# Side chains at the interface of a nanobody and a DUF4440 protein

The surface covered by this nanobody lay mostly near the N-terminus of its target, a DUF4440 domain-containing protein from Alphaproteobacteria. It took in the opening loop, a helix bearing both nonpolar and charged side chains, and parts of a neighboring helix and a later loop. None of these binders was made or assayed, so every structure and binding effect is a prediction.

Target sequence: MSVDIRPAILEMEQRRCAAMLSNDTRMLEQLLDTRLRFHHATGAVDDKPAYLTKMAAGRIAYVSISWTEEVVTELGKDAAVLTGRMATNVRVDGTEKHLDNRVCEVWSAQSGTWQLVVFQSTPVIQA

Starting nanobody: EVQLVESGGGLVQPGRSLTLSCAASGFTINNNFLGWYRQAPGKQRELVAAIGYVTTYYADSVKGRFTISRDNAKNSIYLQMNSLRPEDTALYYCAAVNLFTGKEYWGQGTQVTVSS

This is the structural model for those sequences.
């Protein structure tokens, strides 16, 4: 028997969002894989130490996050892809940004716990 | 030793209610994703409801009738099942996954039978 991991991945993502909103870098450290590649909407890429350093320094301050269109795709027992639409209000280096992105996330349990390995976003372009 | 022990199953008439309980020992439920699964004879096991630290989940077939809850002080989760139907007849299992270790834990199940 196996636990259905789809709701568990959604729980982990909601915990990640809560940690981002509260600037809880200790929780983020537990949720992020050591192999993290965080692709910002600008095309900049952070590894785990760079991302956490920016959060701890207050250079990234999340104000609000909302998810829609969530789909979890299982890739065997120890990997999953989460896709959907993520609307974010965030302050980056003092500049307020209002983001509306389609997101692809890769989650892995290979470390023994579910952790985010890849975050990729694509801005939704208004017609 | 880790255990999940279900209770509260039984035979009930359609339209009635039952509350299932799942008591956990050997770990704290706070850091775990817990849920109720059911399996009817000849069918695949299905997730009925789940509860994490920040989220709840319900299968479409039980939305509005079933409510999952947790009591951290009693280290337990519950499933309130209202407006029971014959198709809710199944063996109901409590299950947990530890979010930090990935280990899965399962109870033995409690039978719910909805019949006239």
């Amino acid at each position: 028997m196996s636990v259905d991991i789809r709701p568990a991945i959604l729980e982990m993502e909601q915990r990640r969002c809560a940690a981002m909103l509260s600037n809880d870098t200790r929780m983020l450290e537990q949720l992020l894989d050591t192999r993290l590649r965080f692709h910002h909407a600008t095309g900049a890429v952070d590894d785990k130490p760079a991302y956490l350093t920016k959060m701890a320094a207050g250079r990234i301050a999340y104000v609000s996050i909302s998810w829609t269109e969530e789909v979890v795709t299982e890739l065997g027992k120890d990997a999953a892809v989460l896709t959907g639409r993520m609307a974010t209000n965030v302050r980056v280096d003092g500049t307020e940004k209002h983001l509306d992105n389609r997101v692809c996330e890769v989650w892995s349990a290979q470390s023994g716990t579910w952790q985010l390995v890849v975050f990729q976003s694509t801005p939704v372009i208004q017609a | 030793e880790v255990q999940l022990v279900e209770s509260g199953g039984g035979l009930v008439q359609p339209g009635r209610s039952l509350t299932l309980s799942c008591a956990a020992s050997g770990f704290t439920i706070n850091n775990n994703f817990l849920g109720w699964y059911r399996q009817a004879p000849g069918k695949q096991r299905e997730l009925v409801a789940a509860i994490g630290y920040v989220t709840t989940y319900y299968a479409d077939s039980v939305k509005g009738r079933f409510t999952i809850s947790r009591d951290n002080a009693k280290n337990s989760i519950y499933l309130q099942m209202n407006s029971l139907r014959p198709e809710d007849t199944a063996l109901y299992y409590c299950a947990a996954v530890n979010l930090f270790t990935g280990k899965e834990y399962w109870g033995q199940g409690t039978q719910v039978t909805v019949s006239s």

Numbering runs sequentially along each chain, without an antibody scheme. Each substitution was made in the nanobody and compared with the parent sequence, the best design up to that point.

Trial 1. L99Y replaced a CDR3 leucine that rested against target M12 and R15 and made a backbone hydrogen bond to T113. Following L99Y, the binder was predicted to bind far more weakly. No reliable pose emerged, and the bulky tyrosine ring may have lacked room beside the helix.

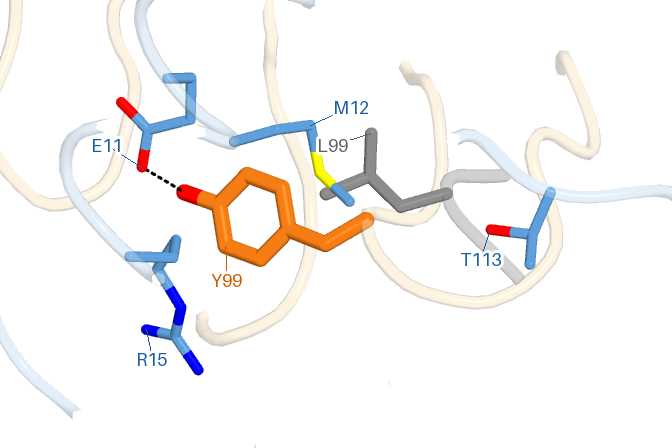
L99Y near target E11, M12, R15 and T113, with the old side chain gray, the new one orange and target residues blue. These views use one predicted model apiece and draw its polar contacts as dashes; a bond that most other predictions lack is treated as absent in the text.

Trial 2. E104H changed a CDR3 glutamate that lay against target S2 and V3 and hydrogen-bonded to the V3 backbone. The variant's computed affinity sank far below that of the parent sequence. Its placement was uncertain, but histidine plausibly could not reproduce the way a carboxylate accepts a backbone hydrogen bond.

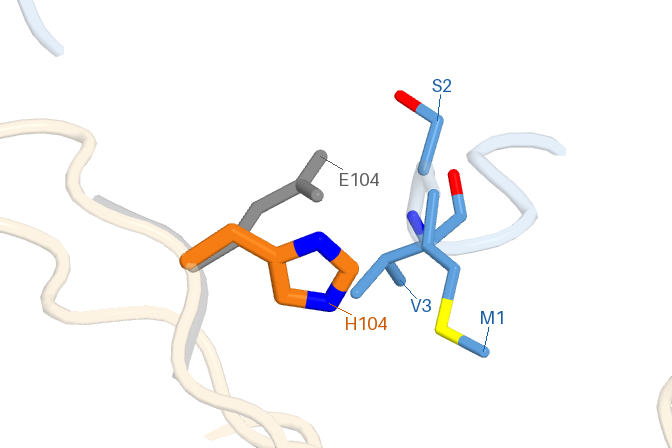
E104H laid onto the parent sequence's pose, with target M1, S2 and V3.

Trial 3. V54L lengthened a CDR2 residue that touched target Q14 and made a backbone hydrogen bond to E11. With V54L in place, the target was predicted to be engaged far better, and this became the parent sequence. Leucine kept both contacts and reached target R15, which also gained a backbone hydrogen bond from binder N31. The extra reach probably helped seat both loops on the helix.

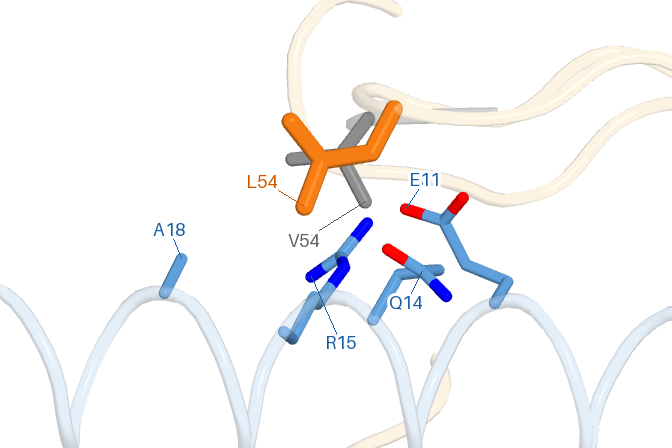
V54L with target E11, Q14, R15 and A18.

Trial 4. N31D put a negative charge on the CDR1 residue making that backbone bond to target R15. After N31D, the binder was expected to bind about as before, and the parent sequence stayed. Aspartate only grazed R15, so the opposite charges apparently formed no useful salt bridge.

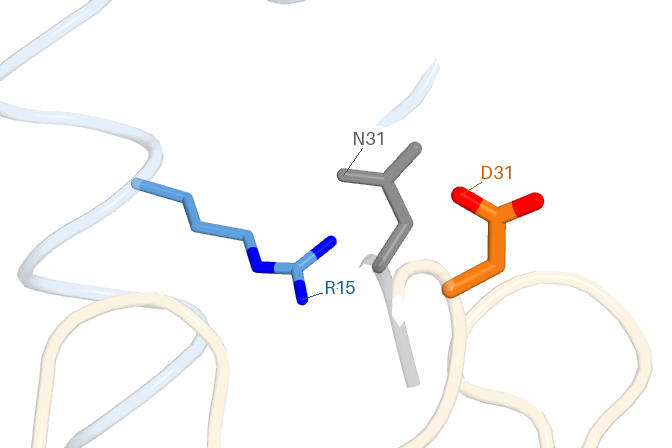
N31D with target R15.

Trial 5. L54N placed a polar amide where leucine met target E11, Q14 and R15. The predicted verdict was that binding worsened. Asparagine held no stable contact, and binder T55 lost its hold on target E11 and Q14, although binder Y57 picked up L10 and a hydrogen bond to E11. Leucine's nonpolar bulk may have steadied CDR2.

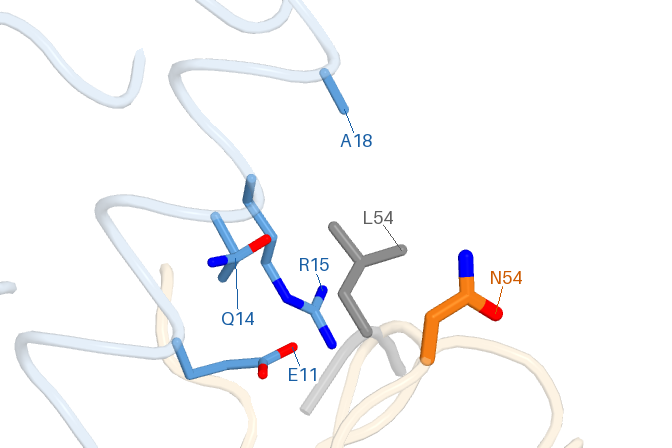
L54N with target E11, Q14, R15 and A18.

Trial 6. L99Y was tried again, now alongside L54, in a design where binder L99 leaned on target M12. The substitution made modelled affinity fall steeply. Again there was no dependable pose, suggesting that better CDR2 packing could not compensate for tyrosine here.

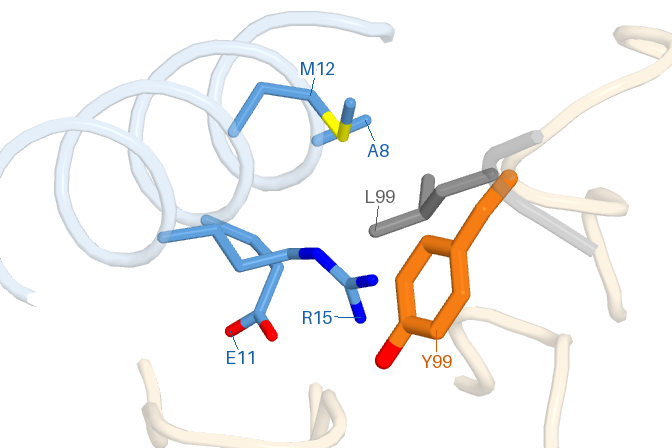
L99Y with target A8, E11, M12 and R15.

Trial 7. N32F put an aromatic ring at a CDR1 position that only brushed target R15. Following N32F, the nanobody was predicted to bind more weakly. Phenylalanine made no firmer contact, and framework R45 lost its packing against target M1. The local contacts did not explain the decline.

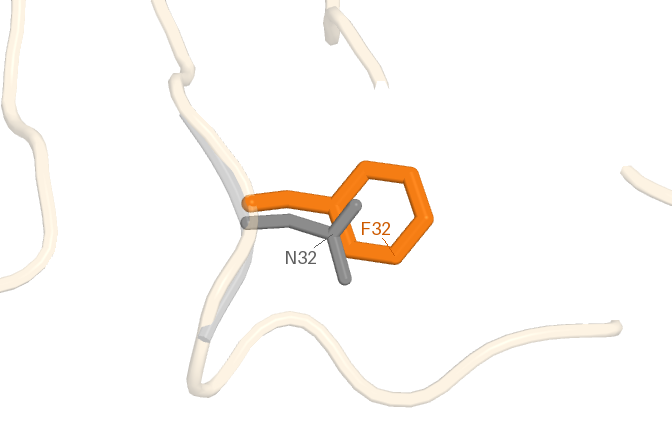
N32F, with no target residue near enough to be drawn.

Trial 8. G52H added a side chain to a CDR2 glycine that scarcely met target E11. The variant's predicted affinity dropped far below that of the parent sequence. The nanobody took a different pose, with H52 against target S66. The original arrangement probably needed glycine's small size or backbone freedom.

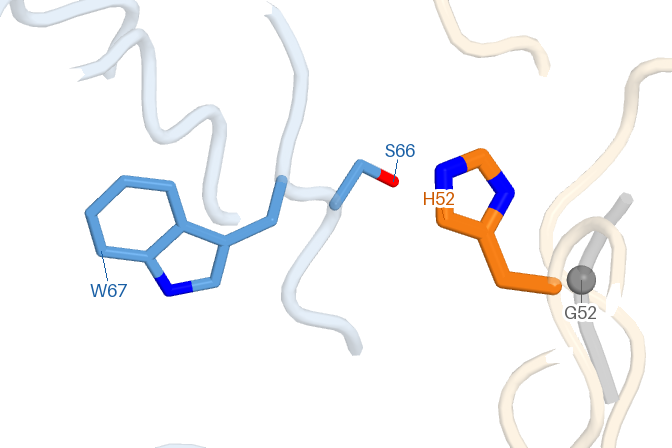
G52H with target S66 and W67, the old binder laid onto the variant's pose.

Trial 9. L99V shortened the CDR3 leucine resting on target M12. With L99V in place, modelled engagement of the target was far worse, and no convincing pose was found. Being nonpolar was apparently not enough, perhaps because valine branches closer to the backbone and reaches less far.

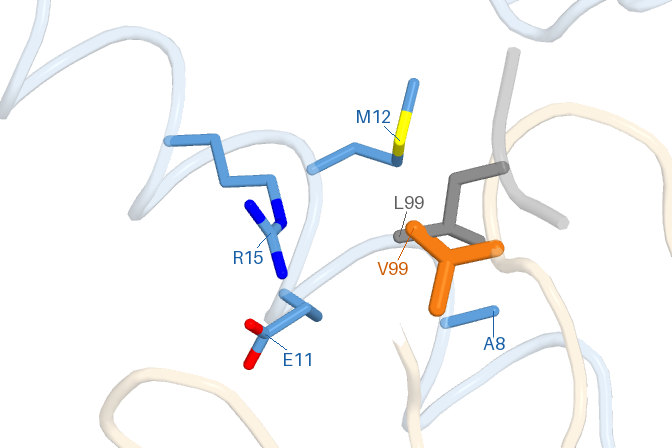
L99V with target A8, E11, M12 and R15.

Trial 10. F100T removed a CDR3 ring that lay against target M27, Q30 and L31. After F100T, predicted binding was much as before, and the parent sequence was retained. Threonine merely skimmed target T113, suggesting that the ring's contacts with the neighboring helix had contributed little.

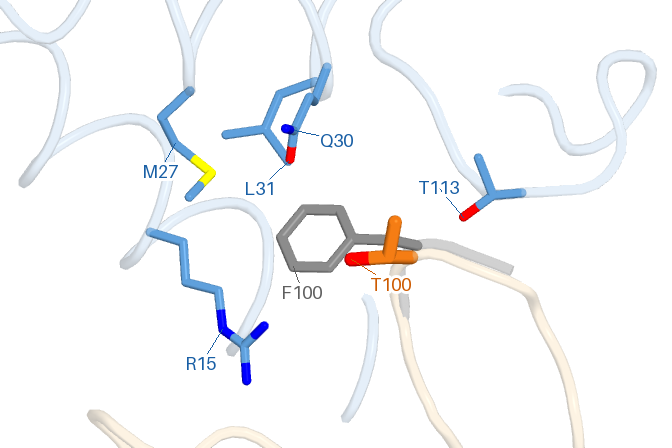
F100T with target R15, M27, Q30, L31 and T113.

Trial 11. F33S exchanged a CDR1 ring covering target P7, A8 and E11 for a small polar side chain. The computed verdict was improved binding, and F33S was carried forward. Serine touched only A8, but binder N30 gained a backbone hydrogen bond to target R15, while binder N31 traded its backbone bond to R15 for a side-chain one. Framework Y37 also gained packing against target D4. Removing the ring may have let its neighbors settle closer.

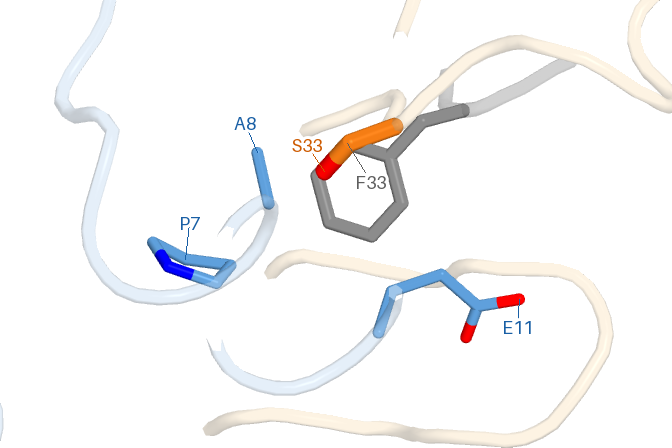
F33S with target P7, A8 and E11.

Trial 12. L99W enlarged the leucine that now contacted target A8, M12 and R15, with a backbone hydrogen bond to T113. This substitution sent predicted affinity sharply down. The binder could not be placed reliably, and tryptophan, like tyrosine, was probably too large for the space.

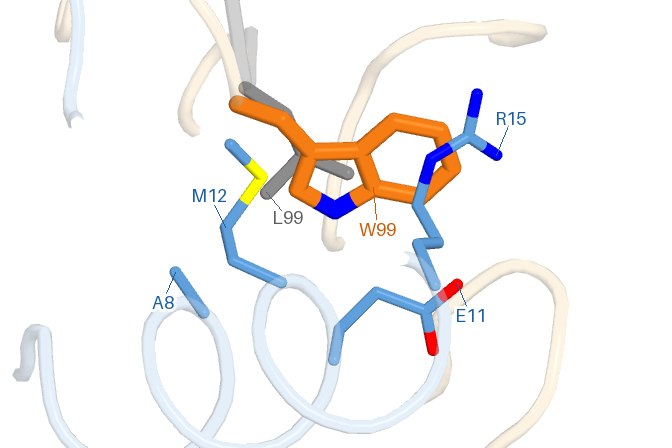
L99W with target A8, E11, M12 and R15.

Trial 13. T55D altered a CDR2 threonine that touched target Q14 and hydrogen-bonded to E11 through both backbone and side chain. Following T55D, the binder was expected to bind far more weakly. The backbone bond and Q14 contact survived, but the side-chain bond vanished. Aspartate lacks threonine's hydroxyl donor, and its charge probably repelled E11.

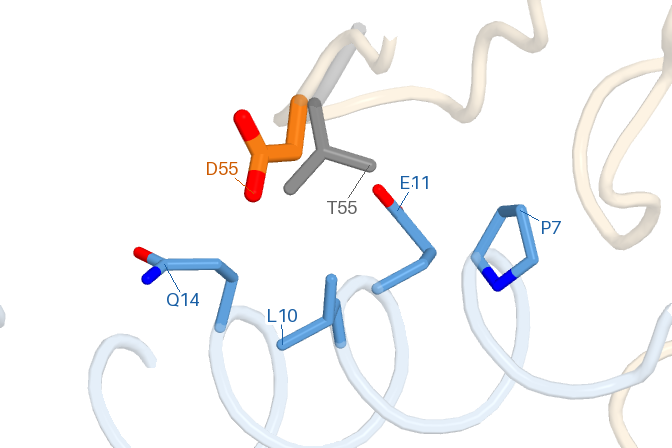
T55D with target P7, L10, E11 and Q14.

Trial 14. T101S trimmed a methyl group from a CDR3 residue in faint contact with target G112 and T113. The variant's computed affinity stayed about level with that of the parent sequence, which was kept. Serine made the same marginal contacts, so the methyl seemed to matter little.

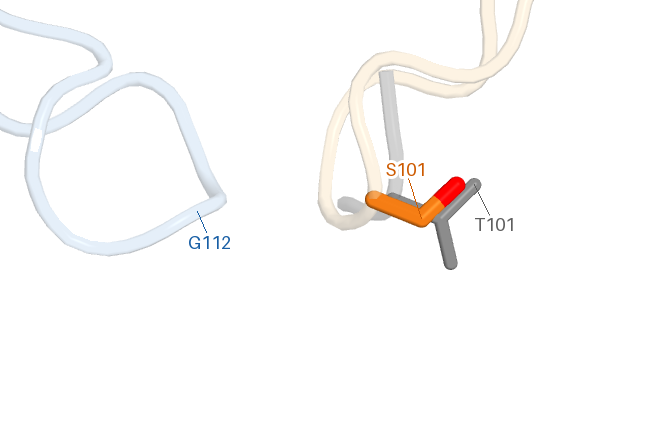
T101S with target G112.

Trial 15. G102L gave a nonpolar side chain to a CDR3 glycine that just grazed target G112. With G102L in place, the target was predicted to be engaged better, and the substitution joined the parent sequence. Leucine nestled against target G112, T113 and W114, probably burying loop surface that glycine had left uncovered.

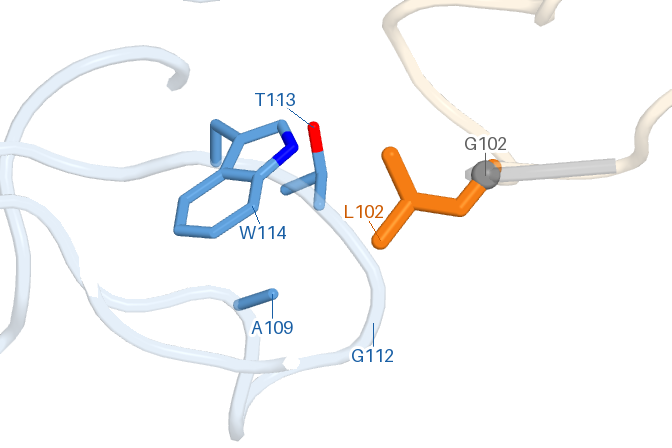
G102L with target A109, G112, T113 and W114.

Trial 16. N30W introduced a large ring at a CDR1 position whose backbone hydrogen-bonded to target R15. After N30W, modelled binding was about the same, and the substitution was not kept. Tryptophan preserved the bond and lay against target R15 and M27. However, binder N31 lost its hydrogen bond to R15, and binder S33 and L99 lost their packing with A8 and R15, respectively. Gains and losses may have cancelled.

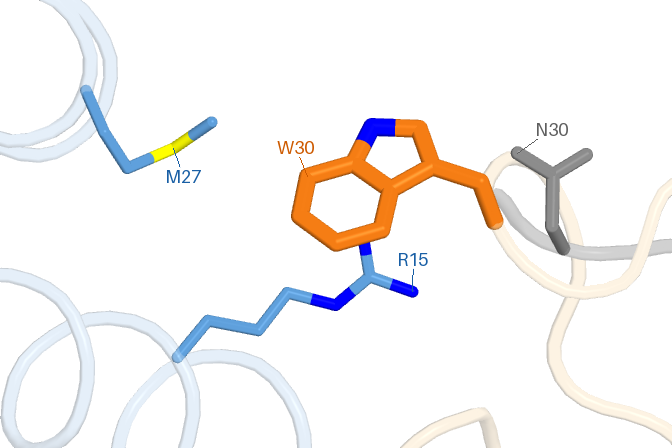
N30W with target R15 and M27.

Trial 17. L102H put a polar ring in place of the leucine covering target G112, T113 and W114. The predicted verdict was weaker binding. Histidine touched target A109, T113 and W114 and hydrogen-bonded to W114, but binder L99 lost its backbone bond to T113. The new bond apparently did not repay that loss and the poorer nonpolar fit.

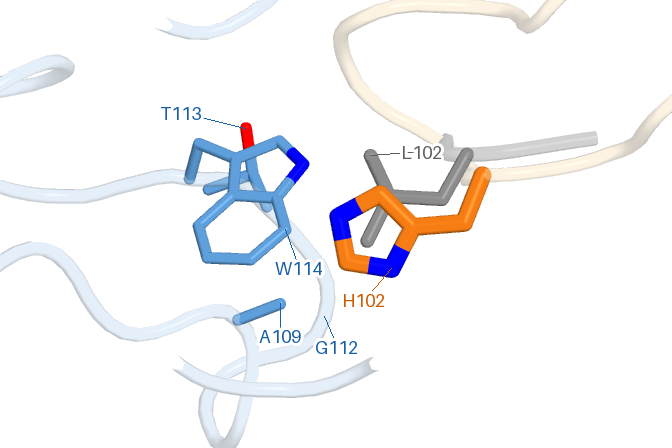
L102H with target A109, G112, T113 and W114.

Trial 18. L54T placed a short hydroxyl-bearing residue where leucine touched target Q14 and R15 and made a backbone bond to E11. With this substitution, computed affinity fell. Threonine added a second hydrogen bond to E11 but gave up Q14 and R15. Binder L99 gained contact with target E11, while binder Y57 lost target L10. As with valine and asparagine, the comparison suggested that this position needed both reach and nonpolar character.

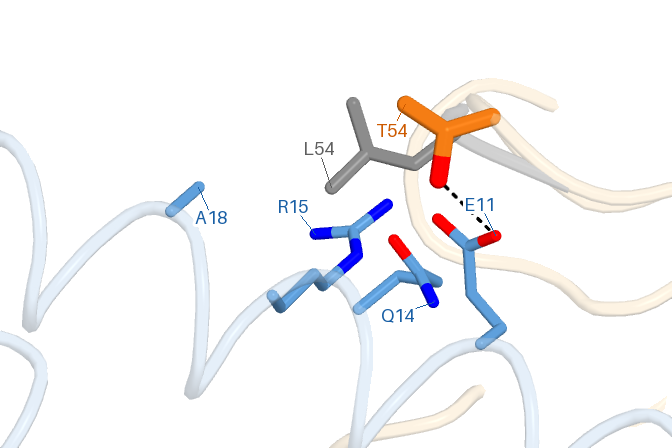
L54T with target E11, Q14, R15 and A18.

The best design overall carried F33S+V54L+G102L. It was predicted to bind far better than the starting nanobody, with a confidently modelled interface.

Final nanobody: EVQLVESGGGLVQPGRSLTLSCAASGFTINNNSLGWYRQAPGKQRELVAAIGYLTTYYADSVKGRFTISRDNAKNSIYLQMNSLRPEDTALYYCAAVNLFTLKEYWGQGTQVTVSS

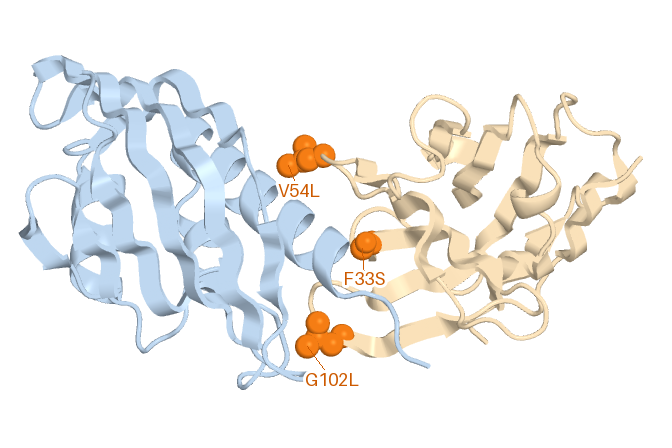
The whole final complex, with the target pale blue, the binder pale orange and side chains that differ from the start as orange spheres.

Against this target, the predictions favored three well-placed leucines in the binder. L54 reached target Q14 and R15, L102 covered the target loop from G112 to W114, and L99 fitted against target A8, M12 and R15, where neither valine nor the aromatic residues tried could replace it. They also favored a hydroxyl at binder position 55 for target E11, and glutamate at 104 for the backbone of target V3. Small residues suited binder positions 33 and 52, facing the helix. Framework Y37, R45, L47 and W106 covered the target's N-terminal stretch, although they were never varied.

The predictions argued against a negative charge beside target E11, rings at binder positions 32, 33 and 52, and polar replacements for L54 or L102, even ones that added a hydrogen bond. Binder positions 30, 31, 100 and 101 each tolerated the one substitution tried, with no predicted gain.